# Side-chain changes in a minibinder against an anti-sigma factor antagonist

The target was an anti-sigma factor antagonist from Chloroflexota.

Target sequence: MEMKTRVVGDVHILEIAGRFDTNTVPPVAAWLEQVTAAPKARVLVNLAETTFVDSTALATLVQALKRCQQVQGDLCVCSLRRPVYMIFELTRLDKAFNIFVDEEHALQSLNS

Starting binder: SKEAILLAIELVAQVLAFFAEQGLELGEEAKERFRRALREAGVKPRVVEKAMKRVEEAYEEMKTMTPKEIRELAREVKKELEEIAREYN

Predicted structure:
């Protein structure tokens, strides 16, 4: 697993490459806790290189989304590969998250 | 295909664990989505129902487990569903 972070405007972007699972959640959760502490926190999780997501990873994203909403911000996801998109659909998390085809579309939404 | 079946089984096991960890009810709509994922991957209807019986049993067990125990049982359920598919599908 490889984790990269950057900032575009006021949006904190997280890129996760490889497996996003129990073994890799701790550093991701710590970073998410840090950035979602700010008022109106806006986060984009880019999953373009993510090959797998397990239940622990899903729970981590849900908690981060809730924290963003509590501070009047938002968390979006983008660039889901088919197996990852399927787990979002099976959990109905495709109805909870704003999911975008790519980073550009997600940034447009977060800056609107 | 065999690859599609294995993927569907893994996804069902992960979603089962997610429902249990989050305290979400495993309702009829969720169960129907599991059935559809298995059928579309190529699992025969009778085998789908056999798999779903194991899923429902596991969910009831998971309701009293810690997150670590739930993840361990989910891995066992994945293997059991793979065996059911190999033996009966």

All structures and outcomes here came from computational prediction, and none was measured at the bench.

## Helix 1 and the target's helical face

V15Y in the binder was strongly disfavored by the calculation relative to the starting design. The original valine, on helix 1, sat against I87, L90 and T91 of the target, a largely nonpolar patch. With tyrosine there, the binder could not be placed reliably. The likely problem was fitting a large ring where the two proteins approached closely.

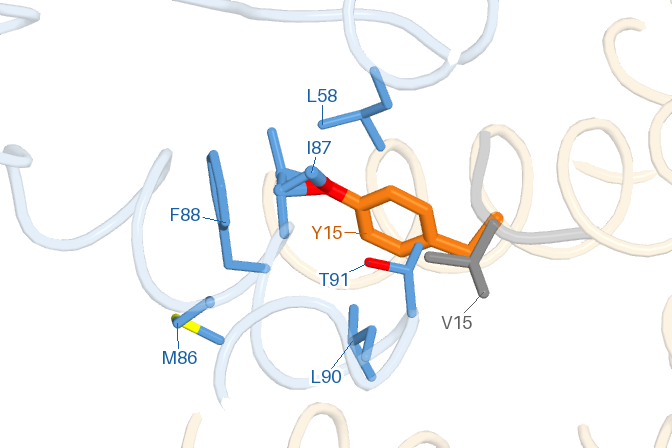
V15Y, with the old side chain in gray, the new one in orange and target residues L58, M86, I87, F88, L90 and T91 in blue. In every panel, a dashed line is a polar contact in that particular model; the text follows the consensus of the predictions, so the two can differ.

The calculation also disfavored A17T, though less severely. Alanine at this helix 1 position only grazed target S55, whereas threonine rested against it. Elsewhere, binder F19 met target T91 and binder R33 hydrogen-bonded to the backbone of target E89, while binder L11 lost target L90. These mixed shifts did not explain the result.

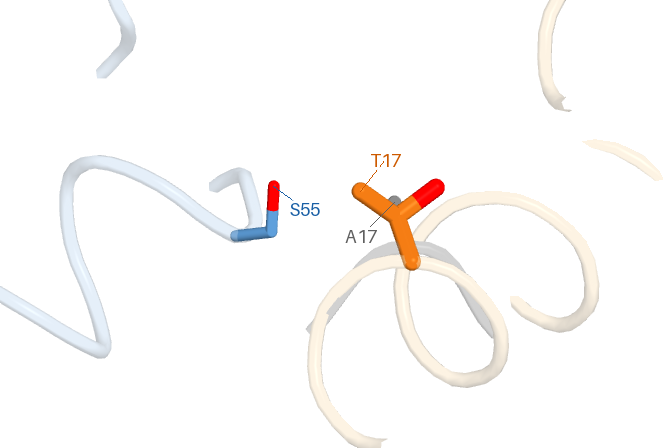
A17T beside target residue S55.

V15F was heavily disfavored, leaving the starting design as the current lead. Valine's fit against target I87, L90 and T91 gave way to a complex too uncertain to interpret. Phenylalanine lacks tyrosine's hydroxyl, so the shared outcome pointed to the bulk of the ring more than to burial of a polar group.

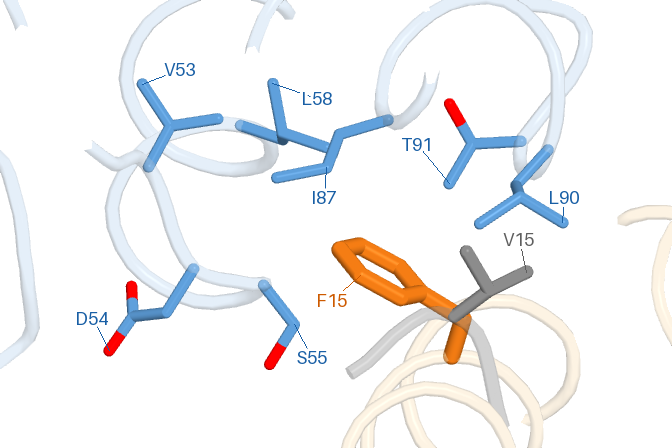
V15F among target residues V53, D54, S55, L58, I87, L90 and T91.

## Helix 2 and the interface rim

A30D was favored by the calculation and became the current lead, so later mutants carried it. Alanine on helix 2 had no lasting contact with the target, but aspartate formed a salt bridge with R92 in a target loop. Binder F18 meanwhile lost touch with target A59. In the starting design, target R92 lay near the binder's positively charged R33, so an extra acid plausibly suited this spot.

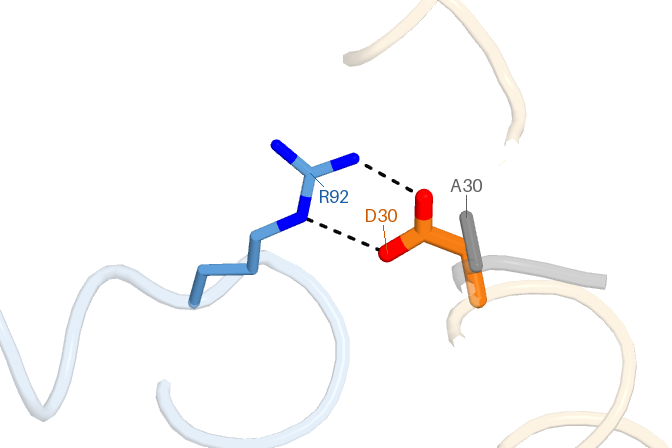
A30D next to target residue R92.

L6A made no appreciable difference and was not kept. Neither leucine nor alanine at this early helix 1 position engaged the target consistently. Trimming a hydrophobic side chain probably cost little because it covered none of the target's surface.

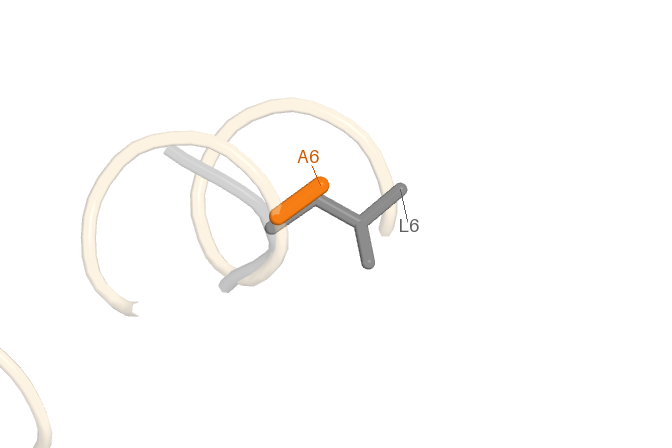
L6A, with no target residue near enough to be drawn.

The calculation was indifferent to A37L, and the current lead kept its alanine. That helix 2 residue brushed target L90, and leucine brushed both M86 and L90 without settling against either. Reaching toward a hydrophobic patch was apparently not enough without close packing.

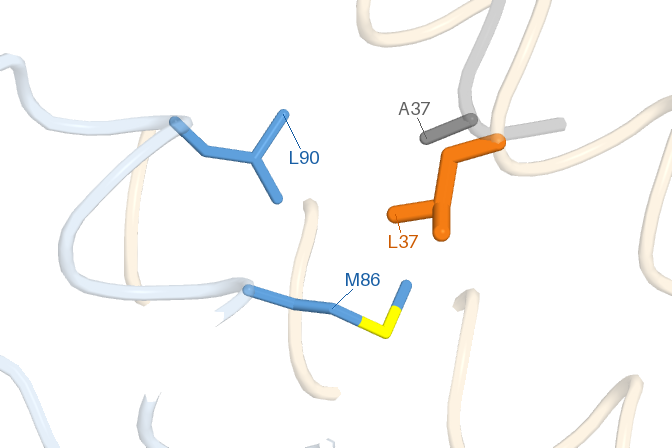
A37L near target residues M86 and L90.

## The F52 and R92 loops of the target, and the binder's periphery

Q14H was disfavored. Glutamine on helix 1 lay against target F52 and D54 and made a hydrogen bond to the backbone of target S55. Histidine preserved the packing but lost that bond, and a new one from binder E21 to target S55 did not make up the difference. The rigid ring probably could not position a polar atom as the flexible amide had.

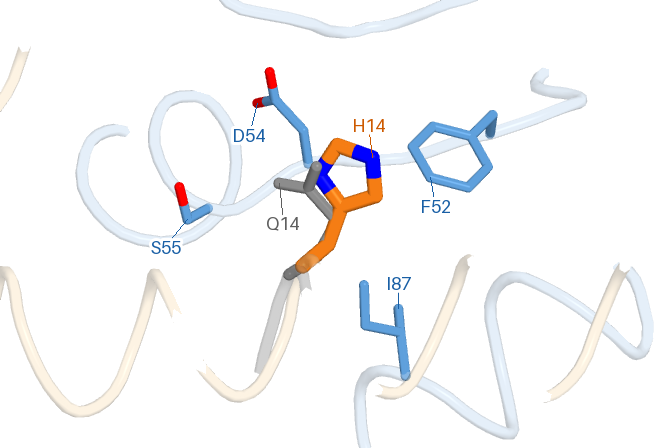
Q14H with target residues F52, D54, S55 and I87.

V47T came out about level with the current lead and was left behind. The position was on helix 3, where neither residue had a steady partner on the target. Threonine resembles valine in size and branching, so a neutral result away from the interface was reasonable.

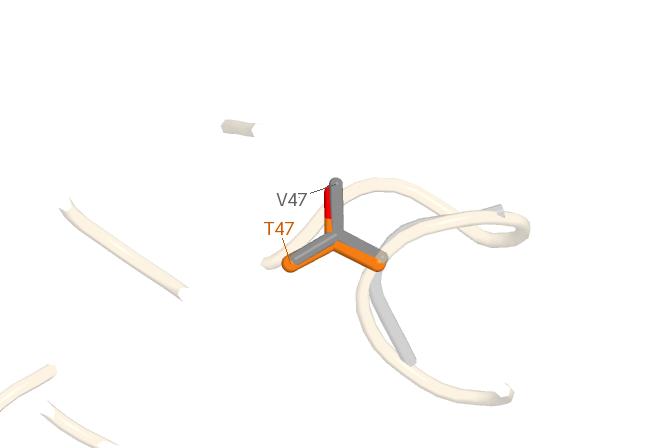
V47T, with no target residue within drawing distance.

The calculation disfavored L11R. Leucine on helix 1 nestled among target F52, M86 and I87, while arginine held on to only M86 and I87. Binder L7 also lost target P83, and binder V15 lost target I87. Binder E21 gained a hydrogen bond to target S55, but binder R33 came near the similarly charged target K95. A charged group on this greasy surface seemed to loosen the neighboring packing.

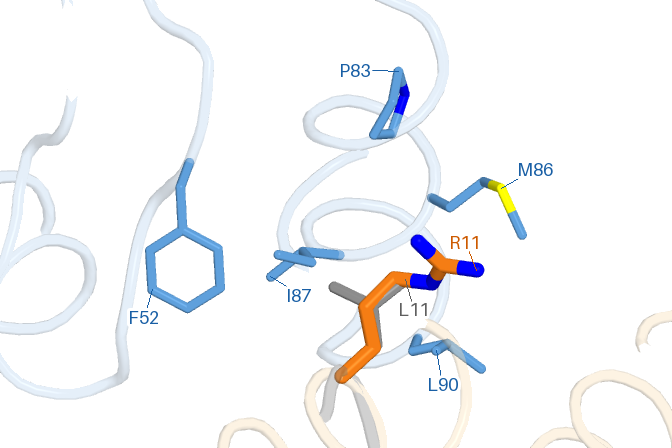
L11R among target residues F52, P83, M86, I87 and L90.

D30L was disfavored, so aspartate stayed. The change traded helix 2's salt bridge to target R92 for a glancing touch on target L90. With both alanine and leucine ranking below aspartate, the advantage at this position most likely came from negative charge and not simply from a longer side chain.

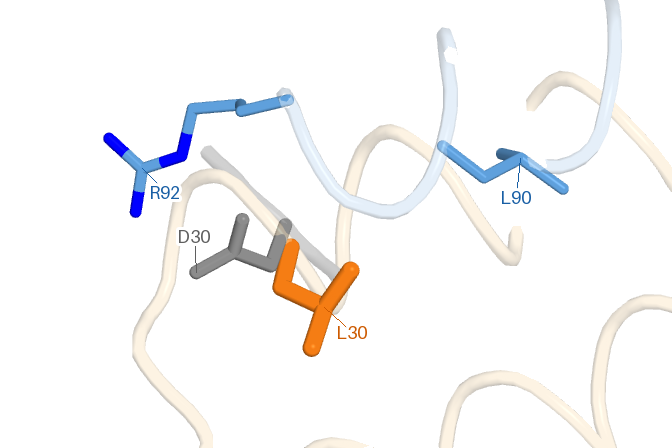
D30L alongside target residues L90 and R92.

E10M was likewise disfavored by the calculation. In the current lead, this helix 1 glutamate both leaned on target F52 and formed a salt bridge with target R19. Methionine kept the F52 contact but had no charge to offer the arginine. That loss presumably outweighed the hydrogen bond gained between binder E21 and target S55.

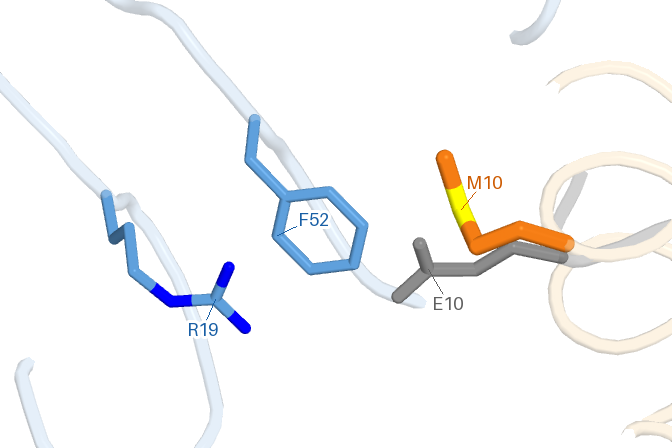
E10M with target residues R19 and F52.

## Helix 1 along target S55 and the neighboring nonpolar patches

The calculation strongly favored A17L, which joined A30D in the current lead. Where alanine had hardly reached target S55, leucine packed against it. Nearby, the backbone of binder F18 and binder E21 each gained a hydrogen bond to that serine, and F18 regained target A59.

Threonine had also reached the serine and been disfavored, so contact alone was not the explanation. Leucine is longer and suits a helix better than beta-branched threonine, which may have helped seat this stretch of helix 1.

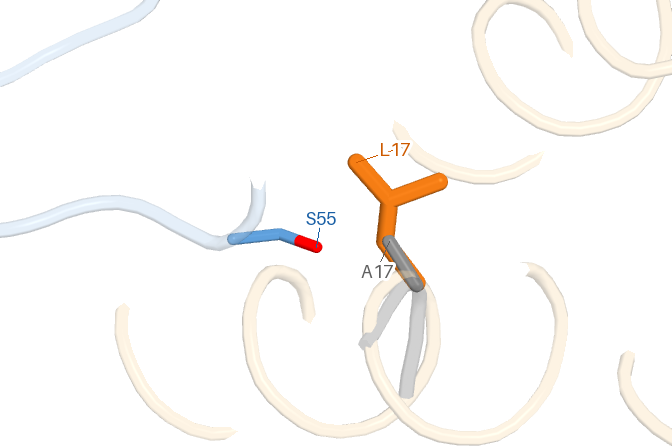
A17L beside target residue S55.

L11F was disfavored against the updated lead. Leucine touched target F52, M86 and I87, and phenylalanine kept F52 and I87 but exchanged M86 for P83. Binder Q14 also came away from target F52. Together with the arginine mutant, this suggested that the site needed leucine's shape as well as its hydrophobicity.

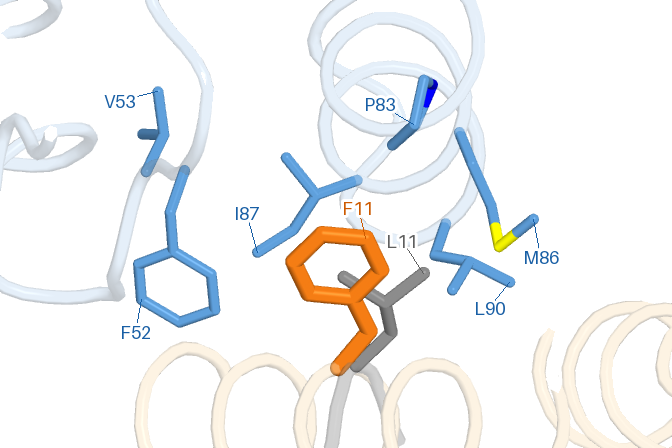
L11F among target residues F52, V53, P83, M86, I87 and L90.

F18E was disfavored by a wide margin. The phenylalanine on helix 1 spanned target S55, L58, A59, T91 and L93, and its backbone hydrogen-bonded to S55. The glutamate mutant gave no trustworthy arrangement of the complex. Replacing a broad nonpolar ring with a carboxylate, which is costly to remove from water, probably undermined a main anchor.

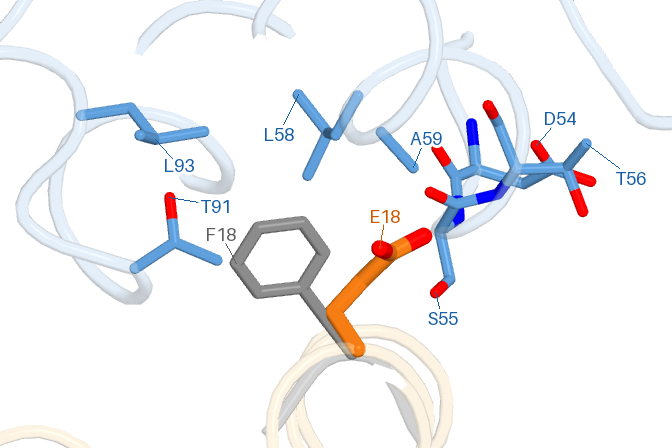
F18E overlaid on the earlier design's pose, with target residues D54, S55, T56, L58, A59, T91 and L93.

The calculation disfavored E10K. Lysine still lay along target F52, but the salt bridge to target R19 was replaced by two positive charges close together. Binder L11 lost target F52, and binder F18 lost its backbone hydrogen bond to target S55. Removing the charge and reversing it had both hurt, consistent with a preference for an acid here.

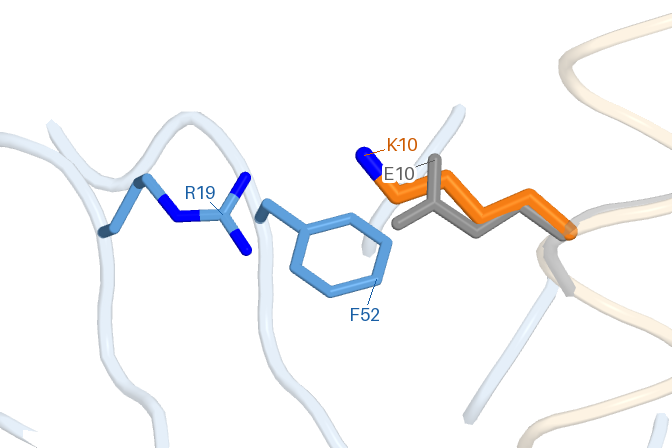
E10K with target residues R19 and F52.

V15L was sharply disfavored. Valine contacted target I87, L90 and T91, whereas the larger leucine reached only L90. Binder L11 shifted off target F52 and M86 and onto L90, and binder L7 lost target P83. One extra carbon appeared enough to disturb the seating of helix 1, in line with the size limit suggested by the aromatic mutants.

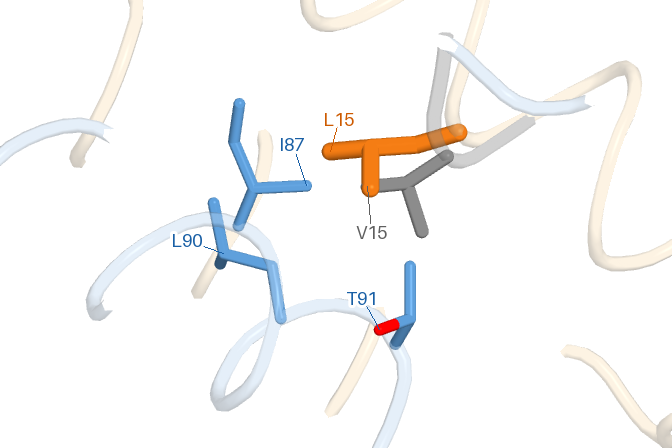
V15L facing target residues I87, L90 and T91.

F18T was strongly disfavored by the calculation. No dependable placement emerged, so there were no new contacts to compare with the ring's spread across target S55, L58, A59, T91 and L93. Threonine is uncharged, which implied that glutamate's charge had not been the whole problem and that the missing ring mattered too.

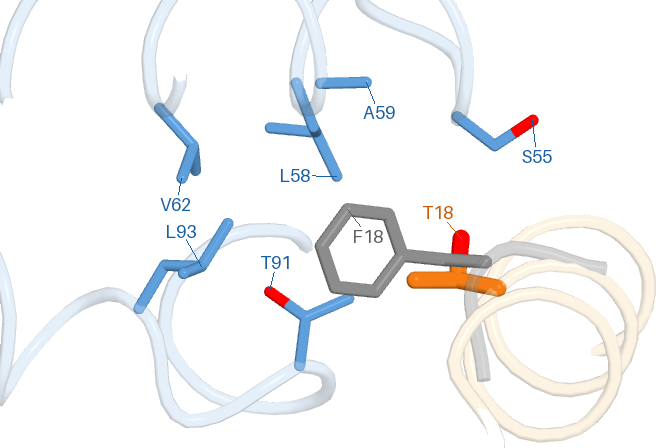
F18T among target residues S55, L58, A59, V62, T91 and L93.

The calculation heavily disfavored F18A as well, again leaving the binder's position unresolved. Alanine is nonpolar and comfortable in a helix, but its methyl group could hardly span the surface from target L58 to L93. Loss of phenylalanine's large hydrophobic face was the simplest reading of all three changes at this position.

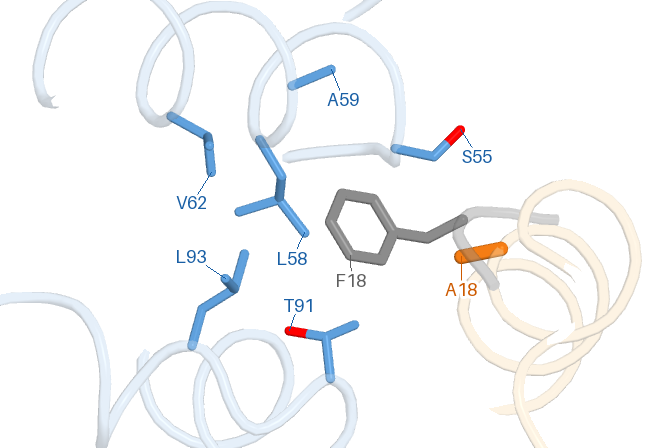
F18A with target residues S55, L58, A59, V62, T91 and L93.

V15A was favored and was added to the current lead. Alanine kept target L90 but gave up valine's contacts with I87 and T91. Binder Q14 moved from target F52 to I87, and binder A37 lost target L90. The contacts alone did not account for the gain. Since every larger residue tried here was strongly disfavored, a smaller one may have let helix 1 settle with less crowding.

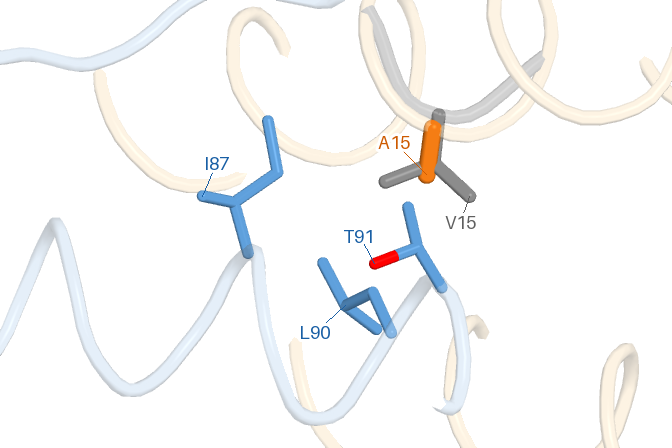
V15A facing target residues I87, L90 and T91.

## The interface as a whole

The best design of the series combined V15A/A17L/A30D. The calculation strongly favored it over the start, and its interface was predicted with confidence.

Final binder: SKEAILLAIELVAQALLFFAEQGLELGEEDKERFRRALREAGVKPRVVEKAMKRVEEAYEEMKTMTPKEIRELAREVKKELEEIAREYN

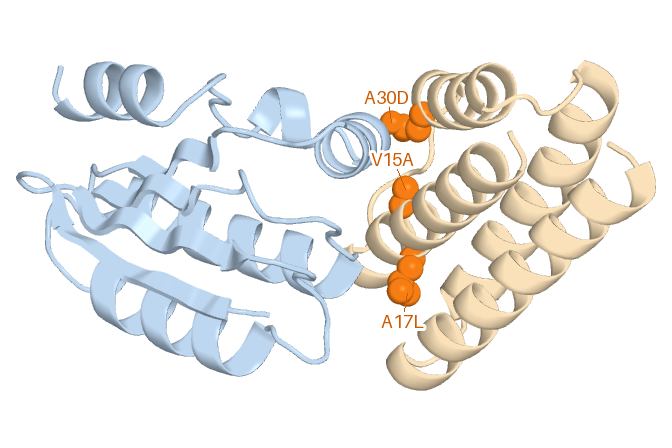
The final complex, with the target in pale blue, the binder in pale orange and the V15A/A17L/A30D side chains as orange spheres.

The predictions favored a binder whose first helix carried most of the interface, with nonpolar side chains sized to each site. Binder position 18 called for phenylalanine over target L58, A59, T91 and L93, and position 11 for leucine against target F52, M86 and I87. Between them, position 15 did best as a small alanine beside target L90. Position 17 preferred leucine against target S55.

Around that core, the predictions favored matched polar partners: glutamine at binder position 14 for the backbone of target S55, and aspartate at 30 for target R92. Glutamate was preferred at binder position 10, near target R19 and F52, although only its F52 contact persisted in the final model. Binder positions 6, 37 and 47 were insensitive to the single change tried at each.

The changes most damaging to predicted binding were residues larger than valine at binder position 15 and small or charged replacements for the ring at 18. The predictions also argued against methionine or lysine at 10, arginine or phenylalanine at 11, histidine at 14, threonine at 17 and a nonpolar residue at 30.